# Nanobody loops against a DUF2442 protein

The target was a DUF2442 domain-containing protein from Acidimicrobiales.

Target sequence: MDASRPPQAVEVQARQPFKLWIRFDDGVSGIVDLAEWSTRGVFTAWSDVSFFRTAHVRPYGAIAWGQDDALELDPTSMYMDLTGKSFEDLHPKPWPDLVS

Starting nanobody, numbered sequentially: EVQLVESGGGLVQPGGSLRLSCAASGVTGFGNVMGWFRQAPGKGREFVATHEIGINGERTNYADSVKGRFTISRDNAGNSVYLQMNSLRAEDTAVYYCLFYPFGGLGGGEPYDYWGQGTQVTVSS

Backbone model:
């Protein structure tokens, strides 16, 4: 299955509780606020500031926290926020057929 | 693991309505895209509508061919998505597939798009 590749994160820095500065391989960068997510499910782990500060970029751009990258976030949502692009904008060609 | 169950397809006359449903289970994260793609005989899979729950709050997007006729919505928990299809036309005939695309959660792998098995919509007189 082939899909368009969205821009990949290349750098991340934890800032103040629940904020990330993030830079993408196309030069887009900025600060995103994750506070609304911090009370949801597995992301409540971010309330531990030491854990939140472990934010780092994995190979190929996923954002991860903690030992063995146990918690991950796909930065595509952050790129959409910073640029105003939609999910469909980042996947502009017809999706390939899939085996059901 | 995320699993999707679609329902609501069927046979309708032109101008009729159907409502598709898709329920996701096994979800560990909170941010995601859910939506609908369709595949007509002899064609590739094409975008119909998406509902995003993510850092930008909620957003919807529609293919131009369905704007004003189709409405996507979610339940309160955000794990089920619905497509209300009004004013159906013969060209809407297709298998409709539910999409789930997580923005995050547990596990050390890359995010994957998850697809349902599809539900047939047939619009004919």
């Amino acid at each position: 299955m082939d899909a368009s590749r969205p821009p990949q994160a290349v750098e991340v820095q934890a800032r103040q509780p629940f904020k990330l500065w993030i830079r993408f391989d196309d030069g887009v960068s900025g600060i995103v606020d994750l506070a609304e997510w911090s009370t949801r499910g597995v992301f409540t782990a971010w309330s531990d500031v030491s854990f939140f500060r472990t934010a780092h970029v994995r190979p190929y751009g996923a954002i991860a926290w903690g030992q063995d990258d146990a918690l991950e976030l796909d930065p595509t949502s952050m790129y959409m926020d910073l640029t105003g692009k939609s999910f469909e904008d980042l996947h502009p060609k017809p999706w390939p057929d899939l085996v059901s | 693991e995320v699993q999707l169950v679609e329902s609501g397809g069927g046979l309708v006359q032109p101008g009729g309505s159907l409502r598709l449903s898709c329920a996701a289970s096994g979800v560990t994260g909170f941010g995601n895209v859910m939506g609908w793609f369709r595949q007509a005989p002899g064609k590739g899979r094409e975008f119909v509508a998406t509902h995003e729950i993510g850092i930008n709050g909620e957003r919807t997007n529609y293919a131009d061919s369905v704007k004003g006729r189709f409405t996507i919505s979610r339940d309160n928990a955000g794990n089920s998505v619905y497509l209300q299809m009004n004013s159906l036309r013969a060209e809407d005939t297709a298998v409709y597939y539910c999409l789930f695309y997580p923005f995050g959660g547990l596990g050390g792998g890359e995010p994957y798009d998850y697809w349902g098995q599809g539900t047939q919509v047939t619009v004919s007189s």

Nothing was measured in a laboratory; all structures and effects on binding are model predictions.

## CDR3 and the strand around target Glu72

The first candidate put arginine in place of Gly57, tyrosine in place of Gly104, arginine in place of Gly105 and serine in place of Gly107. The modelled interaction became much stronger, making this the reference. In CDR3, Tyr104 packed against target Val42, Phe43 and Leu73, a hydrophobic patch that glycine could hardly reach. Arg105 kept the backbone hydrogen bond to target Glu72 and added a salt bridge. Ser107 and CDR2's Arg57 only grazed the target. The ring and the charge pair were plausible contributors, though neither was tested alone.

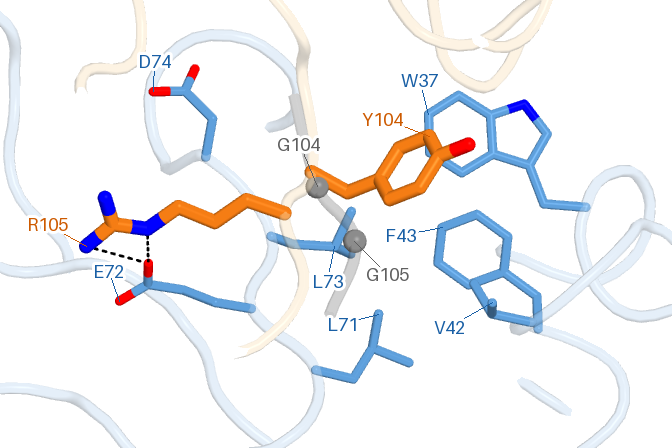
Tyrosine in place of Gly104 and arginine in place of Gly105 near target Val42, Phe43, Glu72 and Leu73, with old side chains gray, new ones orange and target residues blue. In every panel, a dashed line is a polar contact in that particular model; a bond that most other predictions lack is treated as absent in the text.

With glutamate in place of Phe30, tyrosine in place of Leu99, serine in place of Tyr101 and leucine in place of Asp113, the modelled interaction weakened. CDR1's Phe30 had lain against target Trp37, Arg40 and Phe43, whereas glutamate reached only Trp37. Ser101 lost the hydrogen bond to target Asp74. Shedding these rings probably cost useful packing.

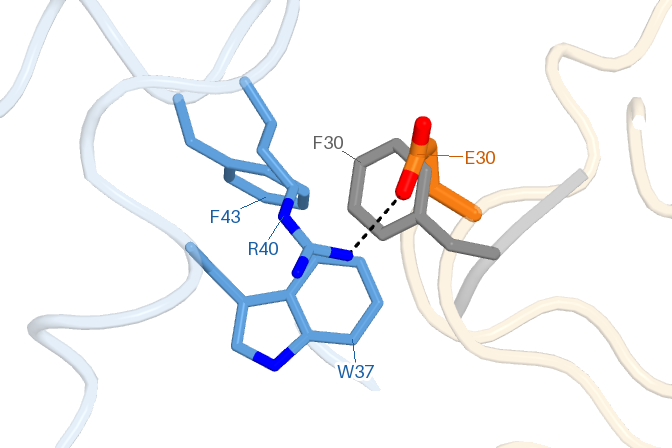
Glutamate in place of Phe30, near target Trp37, Arg40 and Phe43.

Serine in place of Phe30, lysine in place of Arg105 and valine in place of Leu106 gave a weaker modelled interaction. Ser30 retained only target Phe43, Lys105 made no salt bridge to target Glu72, and Val106 fell short of target Leu71. Any of these smaller side chains could have been responsible.

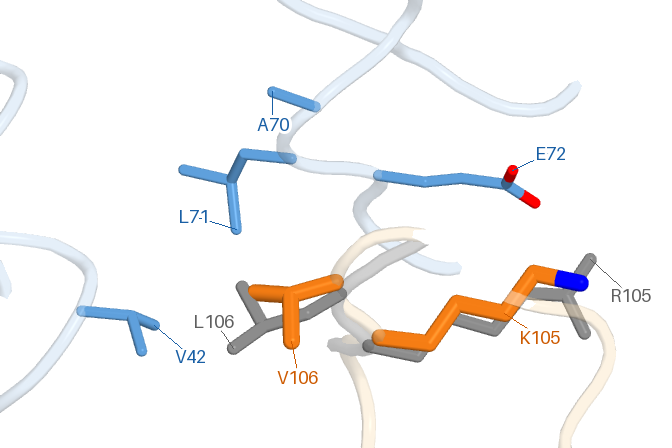
Lysine in place of Arg105 and valine in place of Leu106, near target Val42, Leu71 and Glu72.

## CDR2 and the helix around target Met80

Next came leucine in place of Phe30, phenylalanine in place of Gly54, threonine in place of Arg59 and tryptophan in place of Tyr104. The modelled interaction was far weaker. Leu30 preserved its predecessor's contacts and Phe54 reached target Met80, but Thr59 lost touch with the target. Trp104 no longer met target Leu73, suggesting that the larger ring fitted less well.

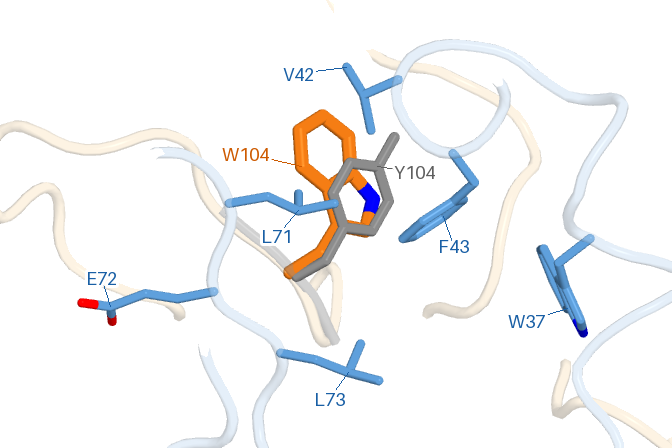
Tryptophan in place of Tyr104, near target Val42, Phe43 and Leu73.

Proline in place of Gly54, together with asparagine in place of Arg59, strengthened the modelled interaction and became the reference. Pro54 packed against target Ser77 and Met80, and the binder's Asn56 and Arg57 gained backbone hydrogen bonds to target Asp81. Proline restricts the backbone and may have steadied CDR2. Asn59 gave up arginine's contacts with target Gly84 and Ser86, which therefore seemed dispensable.

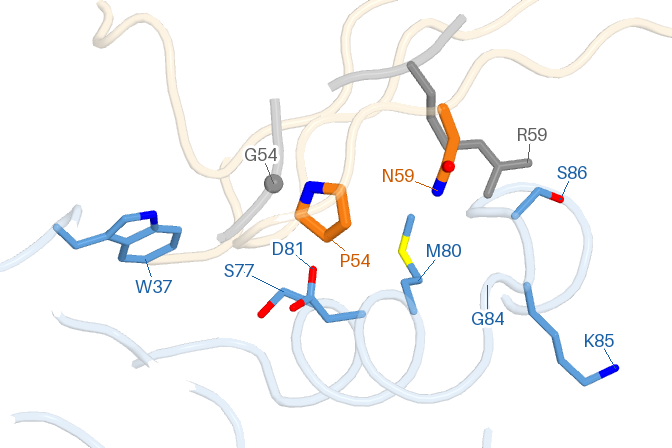
Proline in place of Gly54 and asparagine in place of Arg59, near target Ser77, Met80, Gly84 and Ser86.

The following candidate carried glutamate in place of Gly31, alanine in place of Ile55 and methionine in place of Ser107. Its modelled interaction weakened sharply. Ile55 had nestled among target Val32, Leu34, Trp37, Ser77, Met78 and Asp81, while alanine held none of them. Emptying that largely hydrophobic pocket was a likely cost, as was bringing Glu31 near the similarly charged target Asp81.

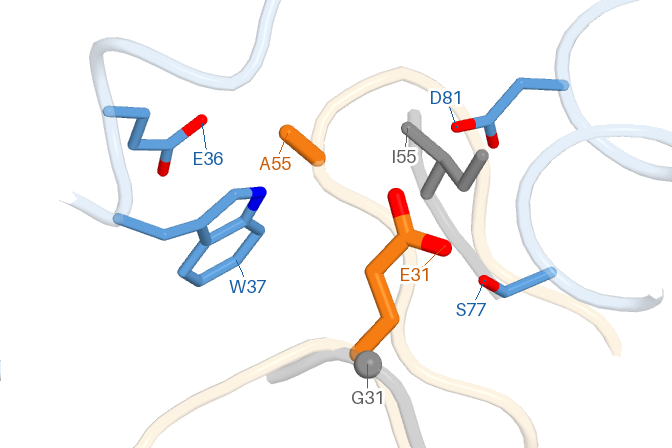
Alanine in place of Ile55 and glutamate in place of Gly31, near target Trp37, Ser77 and Asp81, with the old binder laid onto the new pose.

## CDR3 and the surface around target Asp74

Leucine in place of Ile53, threonine in place of Pro102 and arginine in place of Leu106 made the modelled interaction stronger, and all were carried forward in the reference. Binder positions 53 and 102 made no lasting contact before or after, and Arg106 lay against target Val42 as leucine had. The binder's Tyr104 newly reached target Trp37, but the contacts otherwise explained little.

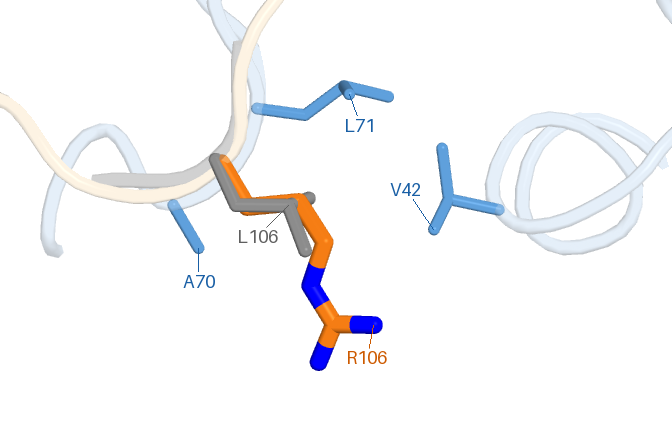
Arginine in place of Leu106, near target Val42, Ala70 and Leu71.

A candidate with leucine in place of Tyr101 and phenylalanine in place of Tyr112 had a weaker modelled interaction. Both changes removed a hydroxyl, ending the hydrogen bonds from Tyr101 to target Asp74 and from Tyr112 to target Glu72. Leu101 still packed against target Phe87, so these acidic residues apparently favored polar partners.

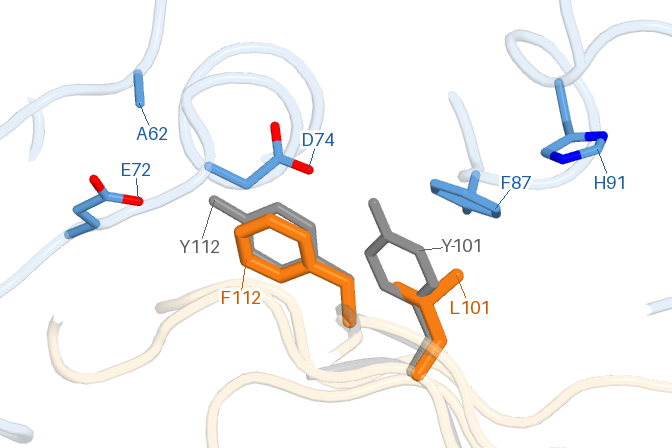
Leucine in place of Tyr101 and phenylalanine in place of Tyr112, near target Glu72, Asp74 and Phe87.

Glutamine in place of Phe103 and tyrosine in place of Arg106 left the modelled interaction much weaker. Phe103 had spanned target Asp74, Thr76, Ser77, Met80 and Phe87. The binder shifted, with Gln103 meeting target Pro6 and Tyr106 moving from target Val42 to Leu73 and Asp74. Gln103 still hydrogen-bonded to Asp74, but presumably could not supply the ring's broad nonpolar surface.

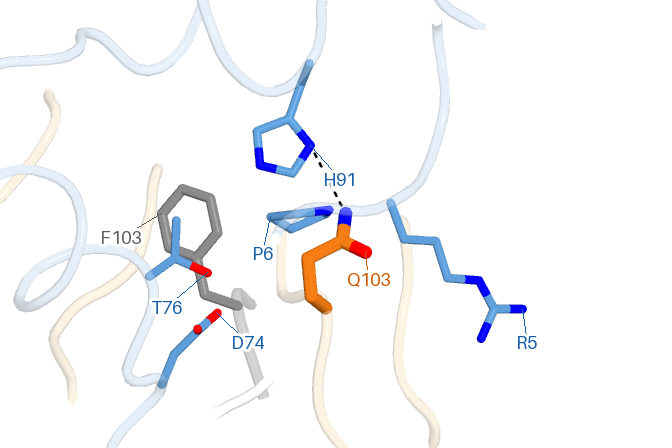
Glutamine in place of Phe103, near target Pro6, Asp74 and Thr76, with the old binder laid onto the new pose.

When the candidate had glycine in place of Phe30, aspartate in place of Ile55 and lysine in place of Phe103, the modelled interaction grew far weaker. No reliable binding arrangement emerged, so new contacts could not be read. Each loop had lost a hydrophobic anchor, and charges probably suited those nonpolar sites poorly.

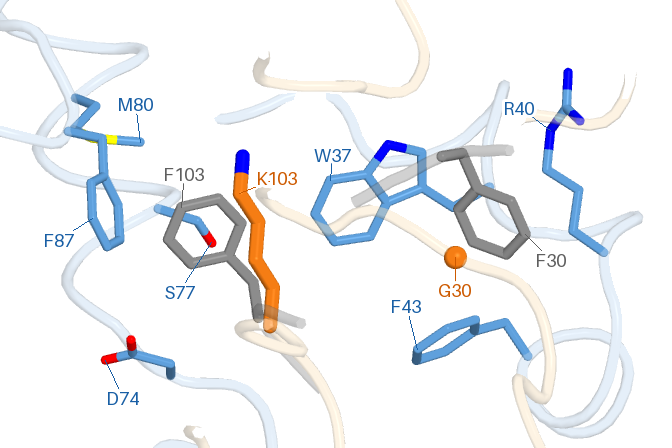
Lysine in place of Phe103 and glycine in place of Phe30, with target Trp37, Arg40, Phe43, Met80 and Phe87.

## The loops around target Trp37 and Ser77

Lysine in place of Glu52, isoleucine in place of Pro54 and phenylalanine in place of Tyr112 greatly weakened the modelled interaction. Lys52 lost glutamate's hydrogen bond to the backbone of target Phe87, and Phe112 lost the bond to target Glu72. Ile54 met target Trp37 instead of Ser77 and Met80, while neighboring Ile55 lost part of its pocket, suggesting that CDR2 had been unseated.

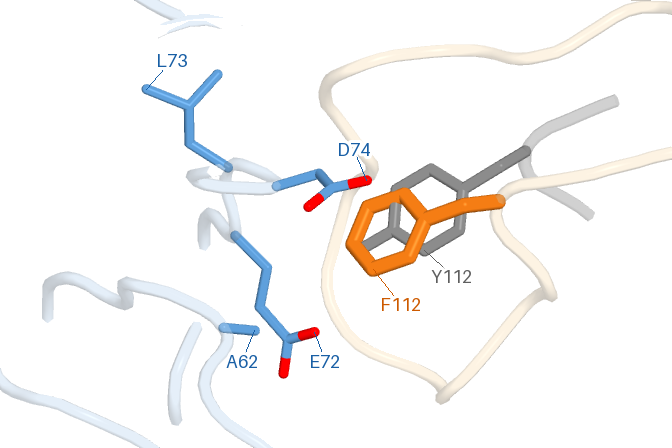
Phenylalanine in place of Tyr112, near target Ala62, Glu72 and Asp74.

With lysine in place of Tyr104 and phenylalanine in place of Ser107, the modelled interaction was again much weaker. The binder moved, and neither new residue held the target. Gone were the tyrosine's packing on target Trp37, Phe43 and Leu73 and the serine's backbone bond to target Ala70. Lysine was probably a poor match for that hydrophobic patch.

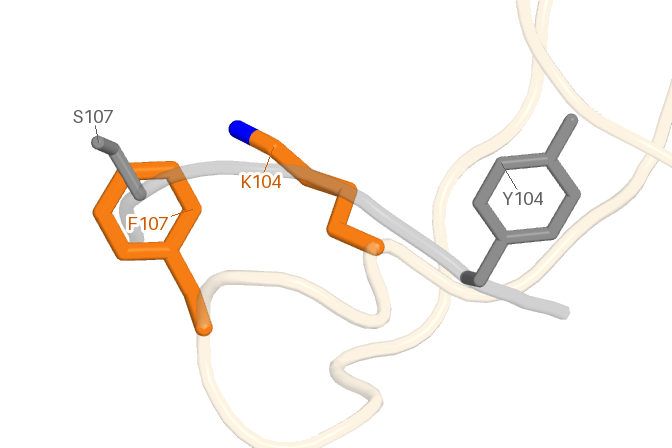
Lysine in place of Tyr104 and phenylalanine in place of Ser107, with the old binder laid onto the new pose and no target residue close enough to draw.

A weaker modelled interaction followed from leucine in place of Gly31, proline in place of Thr102 and lysine in place of Arg105. Lysine kept the salt bridge to target Glu72 this time, and Pro102 made no contact. Leu31 packed against target Trp37 and Phe43, but the binder's Ile55 and Asn56 lost backbone bonds to target Asp81, so the added bulk may have disturbed CDR2.

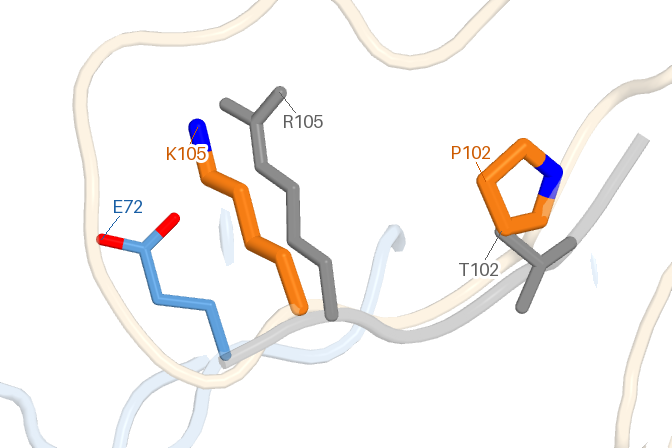
Lysine in place of Arg105 and proline in place of Thr102, with target Glu72.

Arginine in place of Gly31 and threonine in place of Ile55 produced a far weaker modelled interaction. Arg31 hydrogen-bonded to target Ser77 and formed a salt bridge with target Asp81, yet Thr55 lost all of isoleucine's contacts. The new polar bonds apparently could not compensate for the vacated pocket.

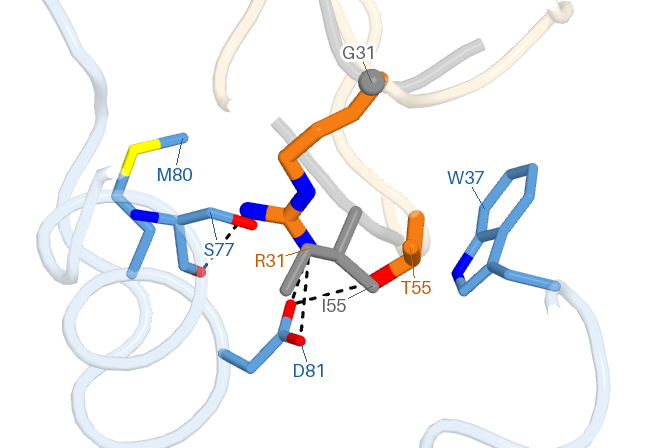
Threonine in place of Ile55 and arginine in place of Gly31, near target Trp37, Ser77 and Asp81, with the old binder laid onto the new pose.

Another candidate combined isoleucine in place of Phe30, aspartate in place of Arg57, serine in place of Tyr104 and alanine in place of Tyr112. The modelled interaction became much weaker, and the binder could not be placed with confidence. Aromatic packing had been stripped from CDR1 and CDR3, and an acid now stood where Arg57 had bonded to the backbone of target Met80 and Asp81. Their separate effects remained unknown.

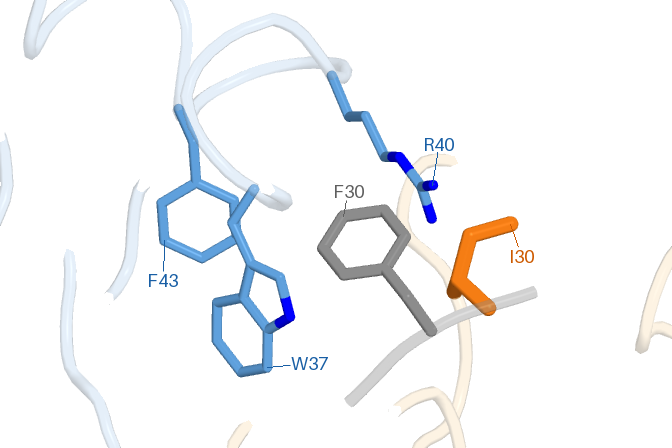
Isoleucine in place of Phe30, near target Trp37, Arg40 and Phe43, with the candidate laid onto the reference's pose.

Isoleucine in place of Phe30, leucine in place of Gly31 and glycine in place of Ser107 also weakened the modelled interaction greatly. Ile30 retained only target Arg40, Leu31 found no partner, and Tyr104 lost target Trp37. Gly107 kept the backbone bond to target Ala70, which pointed toward CDR1 as the cause.

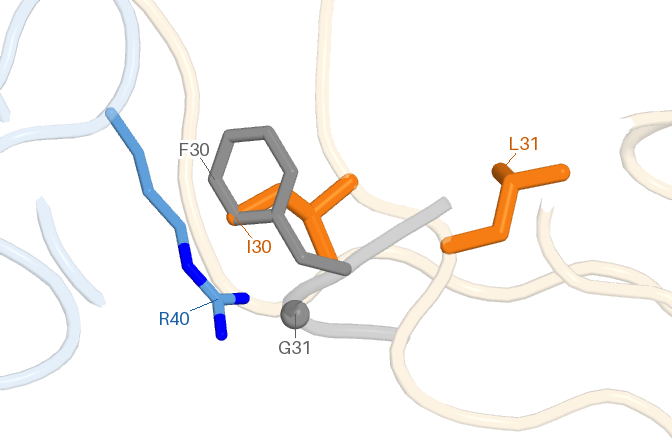
Isoleucine in place of Phe30 and leucine in place of Gly31, near target Arg40, with the old binder laid onto the new pose.

## What the target wants

The best design was the reference established by Leu53, Thr102 and Arg106, which also retained Pro54, Arg57, Asn59, Tyr104, Arg105 and Ser107. Its modelled interaction was far stronger than the starting nanobody's, and its interface was confidently predicted.

Final sequence: EVQLVESGGGLVQPGGSLRLSCAASGVTGFGNVMGWFRQAPGKGREFVATHELPINRENTNYADSVKGRFTISRDNAGNSVYLQMNSLRAEDTAVYYCLFYTFYRRSGGEPYDYWGQGTQVTVSS

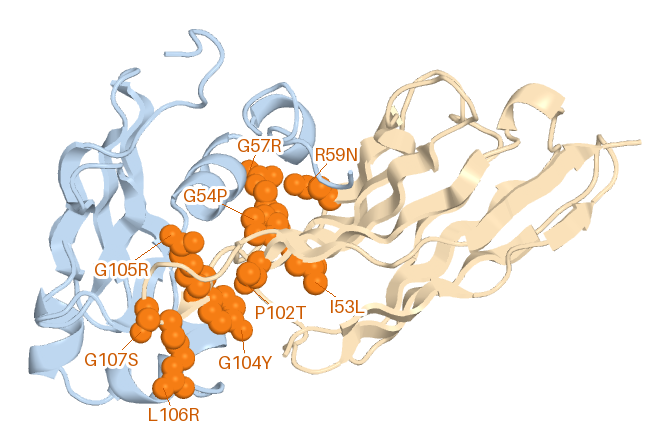
The final complex, with the target pale blue, the binder pale orange and side chains that differ from the start as orange spheres.

Although changes were always tested in groups, the predictions favored a consistent set of hydrophobic anchors: Phe30 and Tyr104 around target Trp37 and Phe43, Ile55 in the pocket by target Leu34 and Met78, and Phe103 against target Met80 and Phe87.

They also favored CDR3 backbone bonds to target Ala70, Glu72 and Asp74, supported by a positive charge at binder position 105, preferably arginine, and the hydroxyls of Tyr101 and Tyr112. In CDR2, they favored Glu52 at the backbone of target Phe87, Pro54 against the helix, and Asn56 and Arg57 bonding to target Asp81.

The predictions argued against shrinking the anchors or making them charged, enlarging Tyr104 to tryptophan, removing the tyrosine hydroxyls, or giving Gly31 a large side chain, even one that made new contacts.